# Mutating a nanobody against a Trichlorobacter nucleotidyltransferase family protein

Target sequence: MSSGTAIPLLDLRPHDREELQRILQQHLSGYTVWAFGSRVTGSHKPYSDLDLVIVTEQPLSLEQMASLREVFDESDLSIRVDLVDWATTSDSFRRVILQRYLVVQDRIVVK

Starting nanobody, numbered sequentially along the chain: QVQLVESGGGLVQPGRSLRLSCAASGYDISLAAVAWYRQAPGKQRELVASIVLNSWTFYADSVKGRFTISRDNGKNTVYLQMNSLKPEDTAVYYCNVNGPYYWGQGTQVTVSS

Predicted starting complex, target first:
Amino acid sequence: MSSGTAIPLLDLRPHDREELQRILQQHLSGYTVWAFGSRVTGSHKPYSDLDLVIVTEQPLSLEQMASLREVFDESDLSIRVDLVDWATTSDSFRRVILQRYLVVQDRIVVK
Amino acid sequence: QVQLVESGGGLVQPGRSLRLSCAASGYDISLAAVAWYRQAPGKQRELVASIVLNSWTFYADSVKGRFTISRDNGKNTVYLQMNSLKPEDTAVYYCNVNGPYYWGQGTQVTVSS
């Protein structure tokens, strides 16, 4: 994996880190995904949700989002994942995310 | 290896303009958020401007209307055009890519009479 992702910097159990990487690659390979929220600021509890935003230019369909939420819900992750679609959230929330986030997947990088 | 090189800082009088550049290598800036942060002596580093993908630009309230972030993907370079500079804009300006992971070394901007 090329540098530029920060999954190792997230405070996750090793199994959860591996499962997250697998899901992102299999179901979100065409998207950049960021982590934000308490696990990035360091204010989280051991069982806090993992907040992820899919960095989209166009909104994902309701069907795509529902499917993705189900993938995470049915996964082997020990924590819940809260998914946000960048294109549909508010400008005020985007500003909050931009204050502190980690890139957990870059979409395919062309040199 | 990702490298970010800022340039364009300097000493200017209030009301003047500067254009900062950040040339990136080893990373395609079109695929991520790119940002300018600044840090004045004794203060926390603050987000000044960010551009996400092709369409979302964000500005701190203190610079809105005066600063413009832009990007030239062909040159893999991000810019900050700073107009109507004020003494309060005095800081080291940092280019940032990929959240806290990649930072430039900073360029000093000093606005004083």

All structures and binding outcomes here are computed estimates of the interface, and none has been measured in an experiment.

## 1. V52W/G99M

In the starting binder, V52 in CDR2 rests against target W34, W86 and L98, while the backbone of G99 in CDR3 hydrogen-bonds to target Y101. What happens when V52W/G99M enlarges both?

Prediction: Computed affinity decreases sharply, and no reliable pose emerges. Either larger side chain may crowd the interface, but their effects cannot be separated. The starting nanobody remains the template, the best design so far and the base for new mutations.

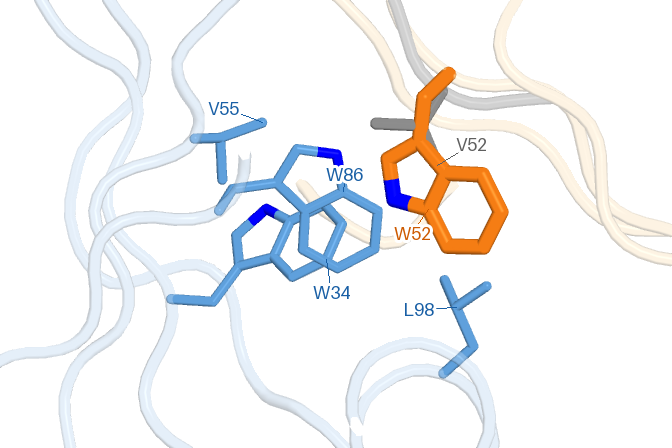
V52W overlaid on the template's pose, with the old side chain gray, the new one orange, and target W34, V55, W86 and L98 blue. Each close-up shows one of several predicted models, with close polar atoms joined by dashes; the description keeps to bonds found in a majority of the models.

## 2. S30L

Binder S30 in CDR1 has no consistent contact with the target. Does S30L make a difference?

Prediction: Expected affinity is essentially unchanged, so the template stays. Leucine finds no lasting partner either, which probably explains the indifference, although some packing elsewhere is lost.

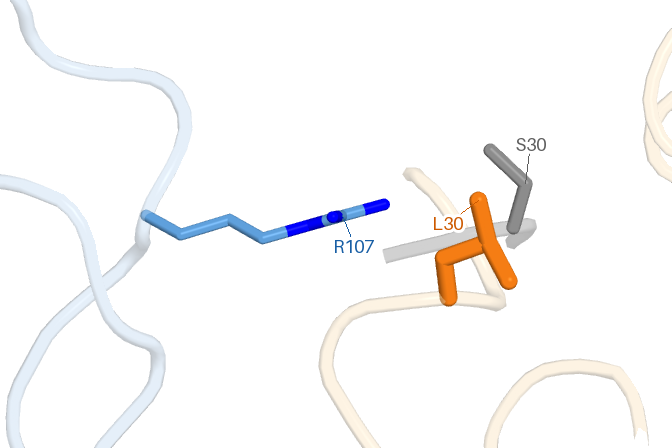
S30L shown with target R107.

## 3. W56D

Binder W56 in CDR2 lies against target E57, W86, A87 and R94. How does W56D fare?

Prediction: There is a large decrease in modelled affinity, and the binder cannot be placed with confidence. Aspartate probably sacrifices the ring's broad packing surface and may also repel target E57.

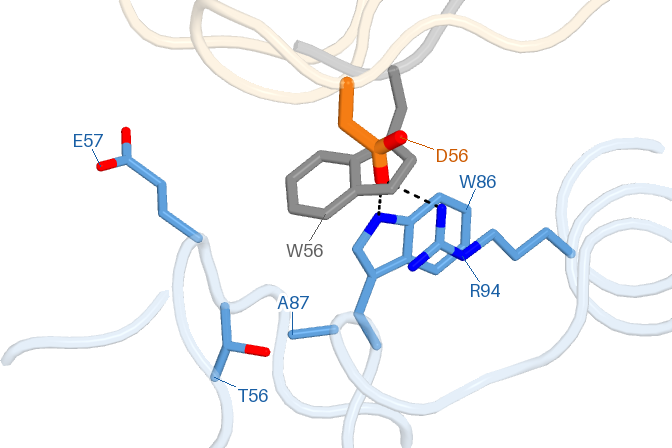
W56D shown with target E57, W86, A87 and R94.

## 4. Y27R/P100F

Binder Y27 in CDR1 packs against and hydrogen-bonds to target D106, while P100 in CDR3 touches target L102. What does Y27R/P100F do?

Prediction: Computed affinity decreases. R27 forms a salt bridge with D106, but F100 only grazes target R100 and Y101, and binder W56 loses contact with target E57 and A87. The new charge pair apparently does not repay the lost packing.

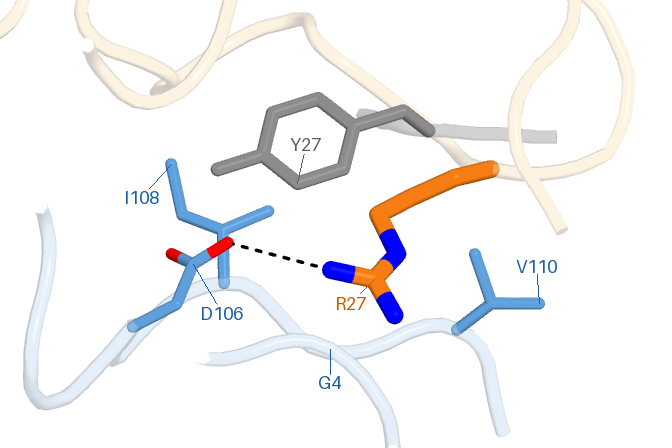
Y27R shown with target G4, D106, I108 and V110.

## 5. L53G

Binder L53 in CDR2 leans on target V55 and E57. What follows when L53G removes its side chain?

Prediction: Modelled affinity decreases, leaving the pose uncertain. Glycine likely gives up useful packing and makes the loop more flexible.

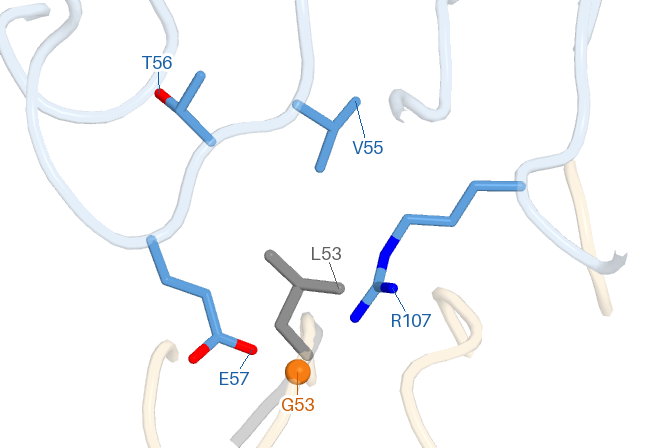
L53G shown with target V55, T56, E57 and R107.

## 6. A33F/P100W

Binder A33 in CDR1 touches target W34, and binder P100 touches target L102. What comes of adding aromatic rings with A33F/P100W?

Prediction: The result is a decrease in expected affinity. F33 reaches target W34, L98 and Y101, while W100 packs against target R100 and L102 and makes a backbone hydrogen bond with target Y101. However, binder W56 loses target E57 and A87, suggesting that the added bulk disturbs the fit elsewhere.

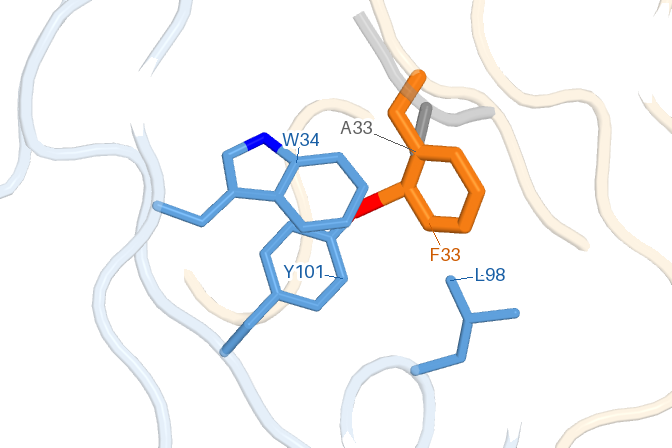
A33F shown with target W34, L98 and Y101.

## 7. G99L/P100L

Binder G99 bonds through its backbone to target Y101, and neighboring P100 sits against target L102. How does CDR3 respond to G99L/P100L?

Prediction: Computed affinity decreases. L99 packs against target R100 and Y101, but L100 scarcely reaches L102, and binder W56 again loses target E57 and A87. Glycine and proline favor distinctive backbone shapes, so replacing both may reshape the loop.

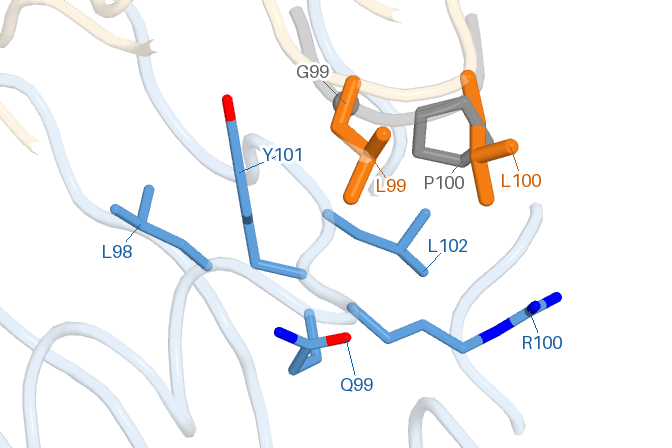
G99L/P100L shown with target R100, Y101 and L102.

## 8. W56I

The rings of binder W56 span target E57, W86, A87 and R94. What is the effect of W56I, which keeps the position hydrophobic?

Prediction: This design decreases modelled affinity and yields no dependable pose. Hydrophobicity alone seems insufficient, perhaps because branched isoleucine cannot cover the same surface as a flat ring.

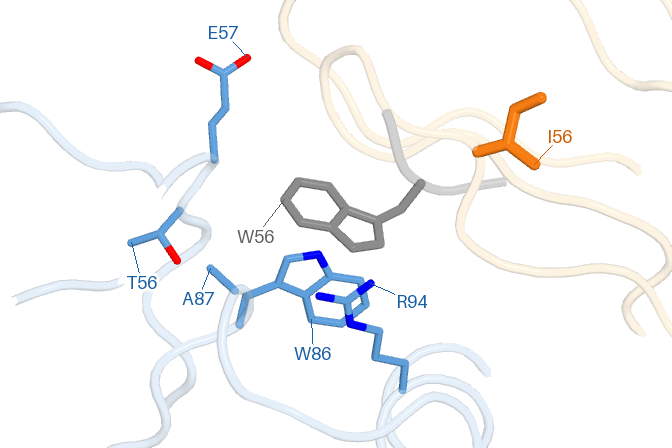
W56I shown with target E57, W86, A87 and R94.

## 9. L31E/W56Y

Binder L31 in CDR1 touches target V109, while binder W56 contacts target E57, W86, A87 and R94. What happens with L31E/W56Y?

Prediction: Expected affinity increases, and this design becomes the template. E31 forms a salt bridge with target R107. Y56 packs against target W86, D91, R94 and L98 and hydrogen-bonds to D91. Binder L53 also gains target T56, although binder F58 loses W86 and R94. Both new polar interactions plausibly help, but this design cannot divide the credit.

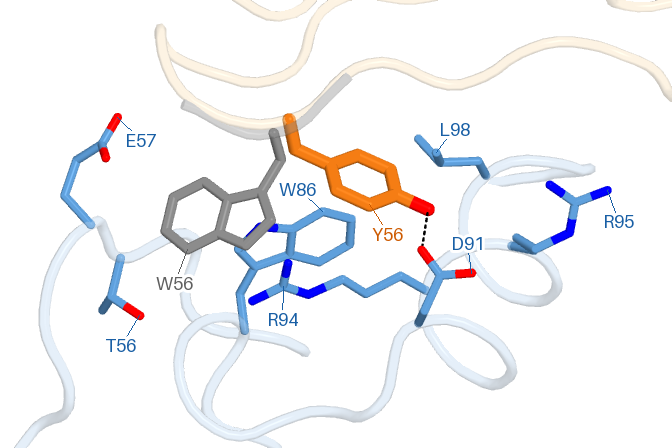
W56Y shown with target W86, D91, R94 and L98.

## 10. S55D

Binder S55 in CDR2 just brushes target E57. How does S55D affect the new template?

Prediction: Computed affinity decreases steeply, with no trustworthy pose. The likely cause is repulsion between aspartate and E57, since charge can matter even where contact is light.

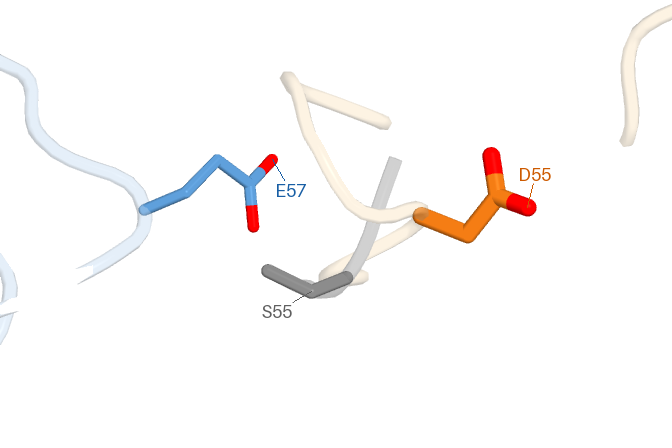
S55D overlaid on the template's pose, with target E57.

## 11. Y27W/G99T

Binder Y27 now packs against target D106 and I108 and hydrogen-bonds to D106, while binder G99 only skims target Y101. What does Y27W/G99T bring?

Prediction: A large decrease in modelled affinity follows, and the binder's placement is unresolved. Losing the tyrosine hydroxyl may break the D106 bond, and branched threonine may strain CDR3. Either could be responsible.

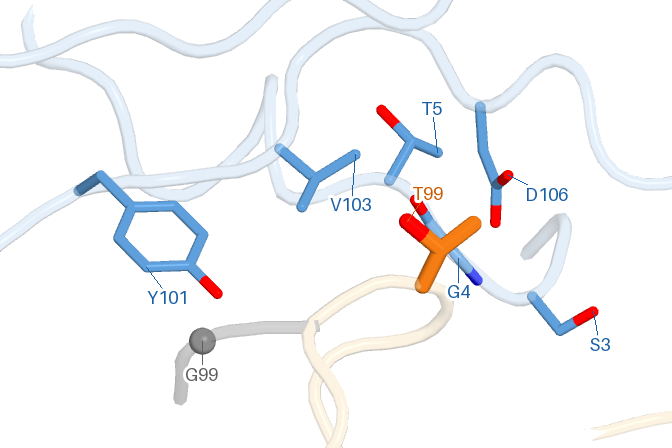
G99T overlaid on the template's pose, with target G4, Y101, V103 and D106.

## 12. Y56P

Binder Y56 sits among target W86, D91, R94 and L98, hydrogen-bonded to D91. How does Y56P fare?

Prediction: Expected affinity decreases greatly. Proline makes no persistent target contact. Binder G99 recovers its backbone bond to target Y101, but binder Y27 and V52 lose packing against target D106 and L98, respectively. Removing the aromatic ring while constraining the backbone probably unsettles the wider interface.

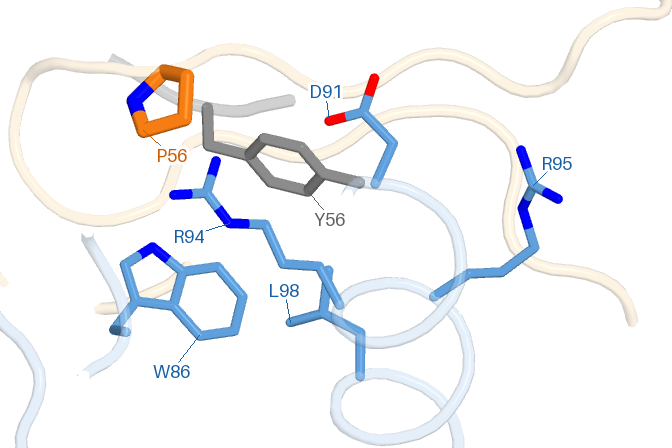
Y56P shown with target W86, D91, R94 and L98.

## 13. F58Y

Binder F58 in CDR2 rests on target R95 and L98. What changes when F58Y adds a hydroxyl?

Prediction: Modelled affinity increases, so F58Y joins the template. Y58 keeps both contacts and hydrogen-bonds to target Q99, while the backbone of binder Y59 gains a bond to R95. The benefit likely comes from reaching a polar partner on this helix without surrendering ring packing.

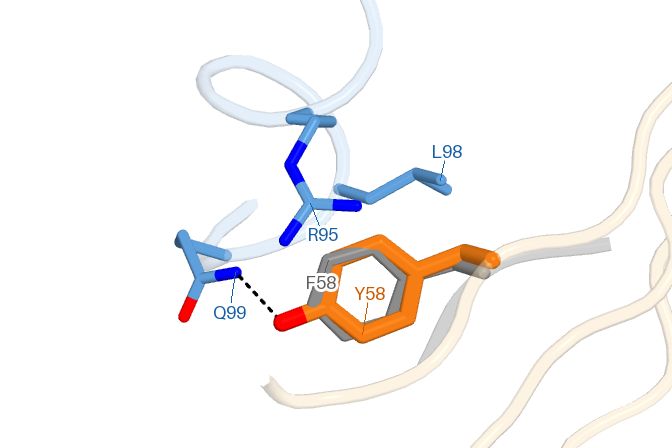
F58Y shown with target R95, L98 and Q99.

## 14. Y56Q/Y102G

Binder Y56 bonds to target D91 and packs against W86, R94 and L98, whereas binder Y102 in CDR3 lightly touches target S3 and G4. What results from Y56Q/Y102G?

Prediction: Computed affinity decreases sharply, and no convincing pose appears. Glutamine can hydrogen-bond but lacks a ring, which may explain the loss, though Y102G could also contribute.

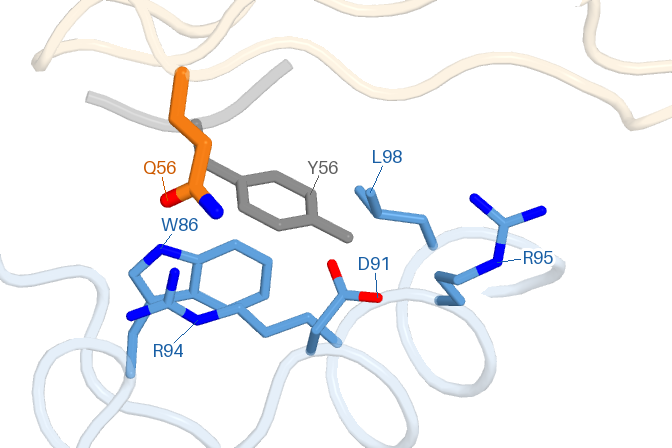
Y56Q overlaid on the template's pose, with target W86, D91, R94 and L98.

## 15. Y56W

Binder Y56 combines ring packing with a hydrogen bond to target D91. What if Y56W restores the original residue?

Prediction: The reversal greatly decreases expected affinity. W56 still contacts target W86, R94 and L98, but the D91 bond disappears and the pose shifts. Binder Y58 loses its bond to target Q99, and binder Y101 its bond to the target T5 backbone, although binder Y37 gains one to the L98 backbone. Tyrosine's size and hydroxyl appear to suit this template better.

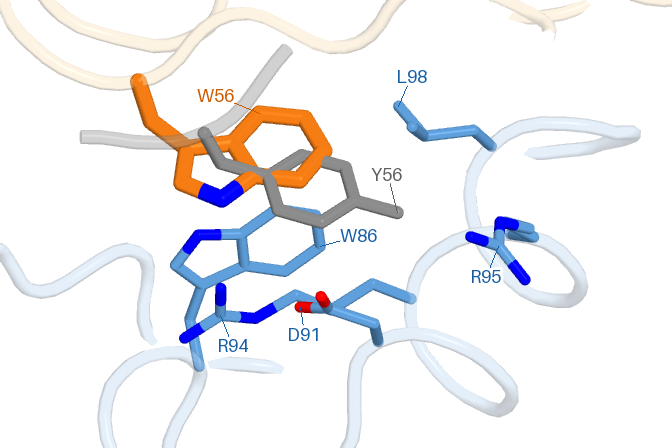
Y56W shown with target W86, D91, R94 and L98.

## 16. G99N

Binder G99 makes only glancing contact with target Y101 and V103. What does G99N do?

Prediction: Computed affinity increases, and G99N is carried forward. N99 packs against target Y101, hydrogen-bonds to its backbone, and pairs backbone to backbone with target V103. Binder P100 gains target L9, while binder V52 loses target L98. Asparagine's short polar side chain probably suits the exposed backbone beside this strand. Methionine, leucine and threonine lack its amide, but each was tried only alongside another mutation.

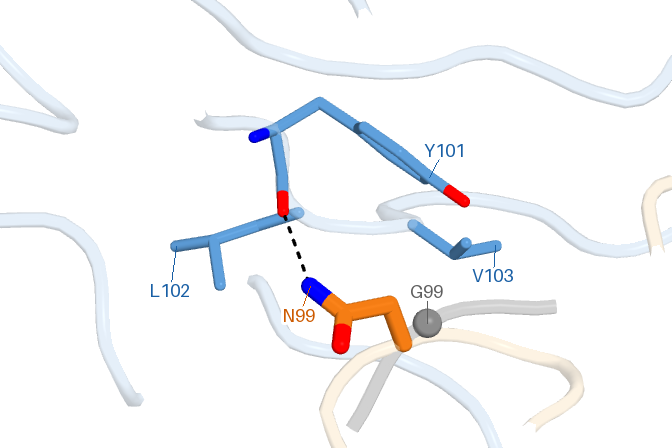
G99N shown with target Y101, L102 and V103.

## 17. Y56L

Binder Y56 now lies against target W86, D91 and R94, still bonded to D91. How does Y56L compare?

Prediction: Modelled affinity decreases steeply, without a reliable pose. Leucine offers neither a ring nor a hydroxyl, so it probably replaces neither interaction.

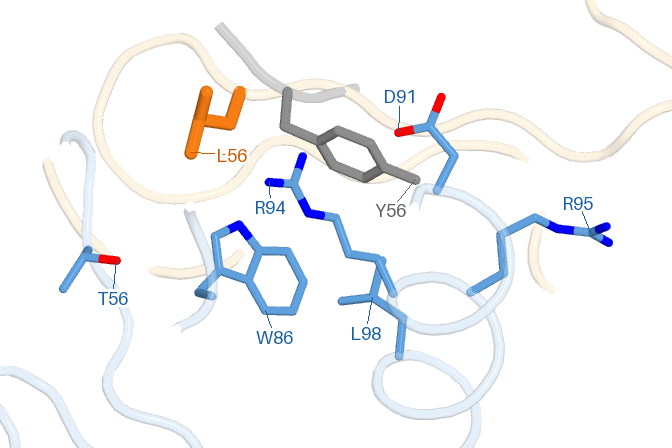
Y56L shown with target W86, D91, R94 and L98.

## What the predictions favor

The best design is number 16, which carries L31E/W56Y/F58Y/G99N. Its interface is modelled with confidence, and its predicted affinity is far above that of the starting nanobody.

Final sequence: QVQLVESGGGLVQPGRSLRLSCAASGYDISEAAVAWYRQAPGKQRELVASIVLNSYTYYADSVKGRFTISRDNGKNTVYLQMNSLKPEDTAVYYCNVNNPYYWGQGTQVTVSS

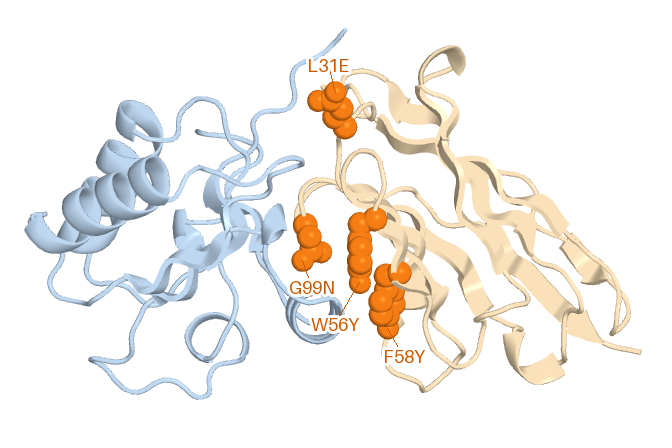
The final complex, with the target pale blue, the binder pale orange, and side chains that differ from the start as orange spheres.

The predictions favor aromatic rings with hydroxyls against the target helix: binder Y56 bonds to target D91, and binder Y58 to target Q99. Nearby, they favor keeping moderate hydrophobic side chains, with binder V52 against target W34 and W86, and binder L53 against target V55, T56 and E57. Framework L47 and D61 meet target L98 and R95, though neither was varied.

In CDR3, the favored arrangement is asparagine at 99 bonding to the target backbone, with proline retained at 100. In CDR1, it is Y27 bonding to target D106 and an acidic residue at 31 facing target R107, although E31 was never tested alone.

The predictions disfavor nonaromatic residues at binder position 56, negative charge at 55 and glycine at 53. Added hydrophobic bulk at 33, 52, 99 or 100 also looks unfavorable, on the weaker evidence of paired mutations. Overall, they favor preserving the core packing while adding well-placed polar partners.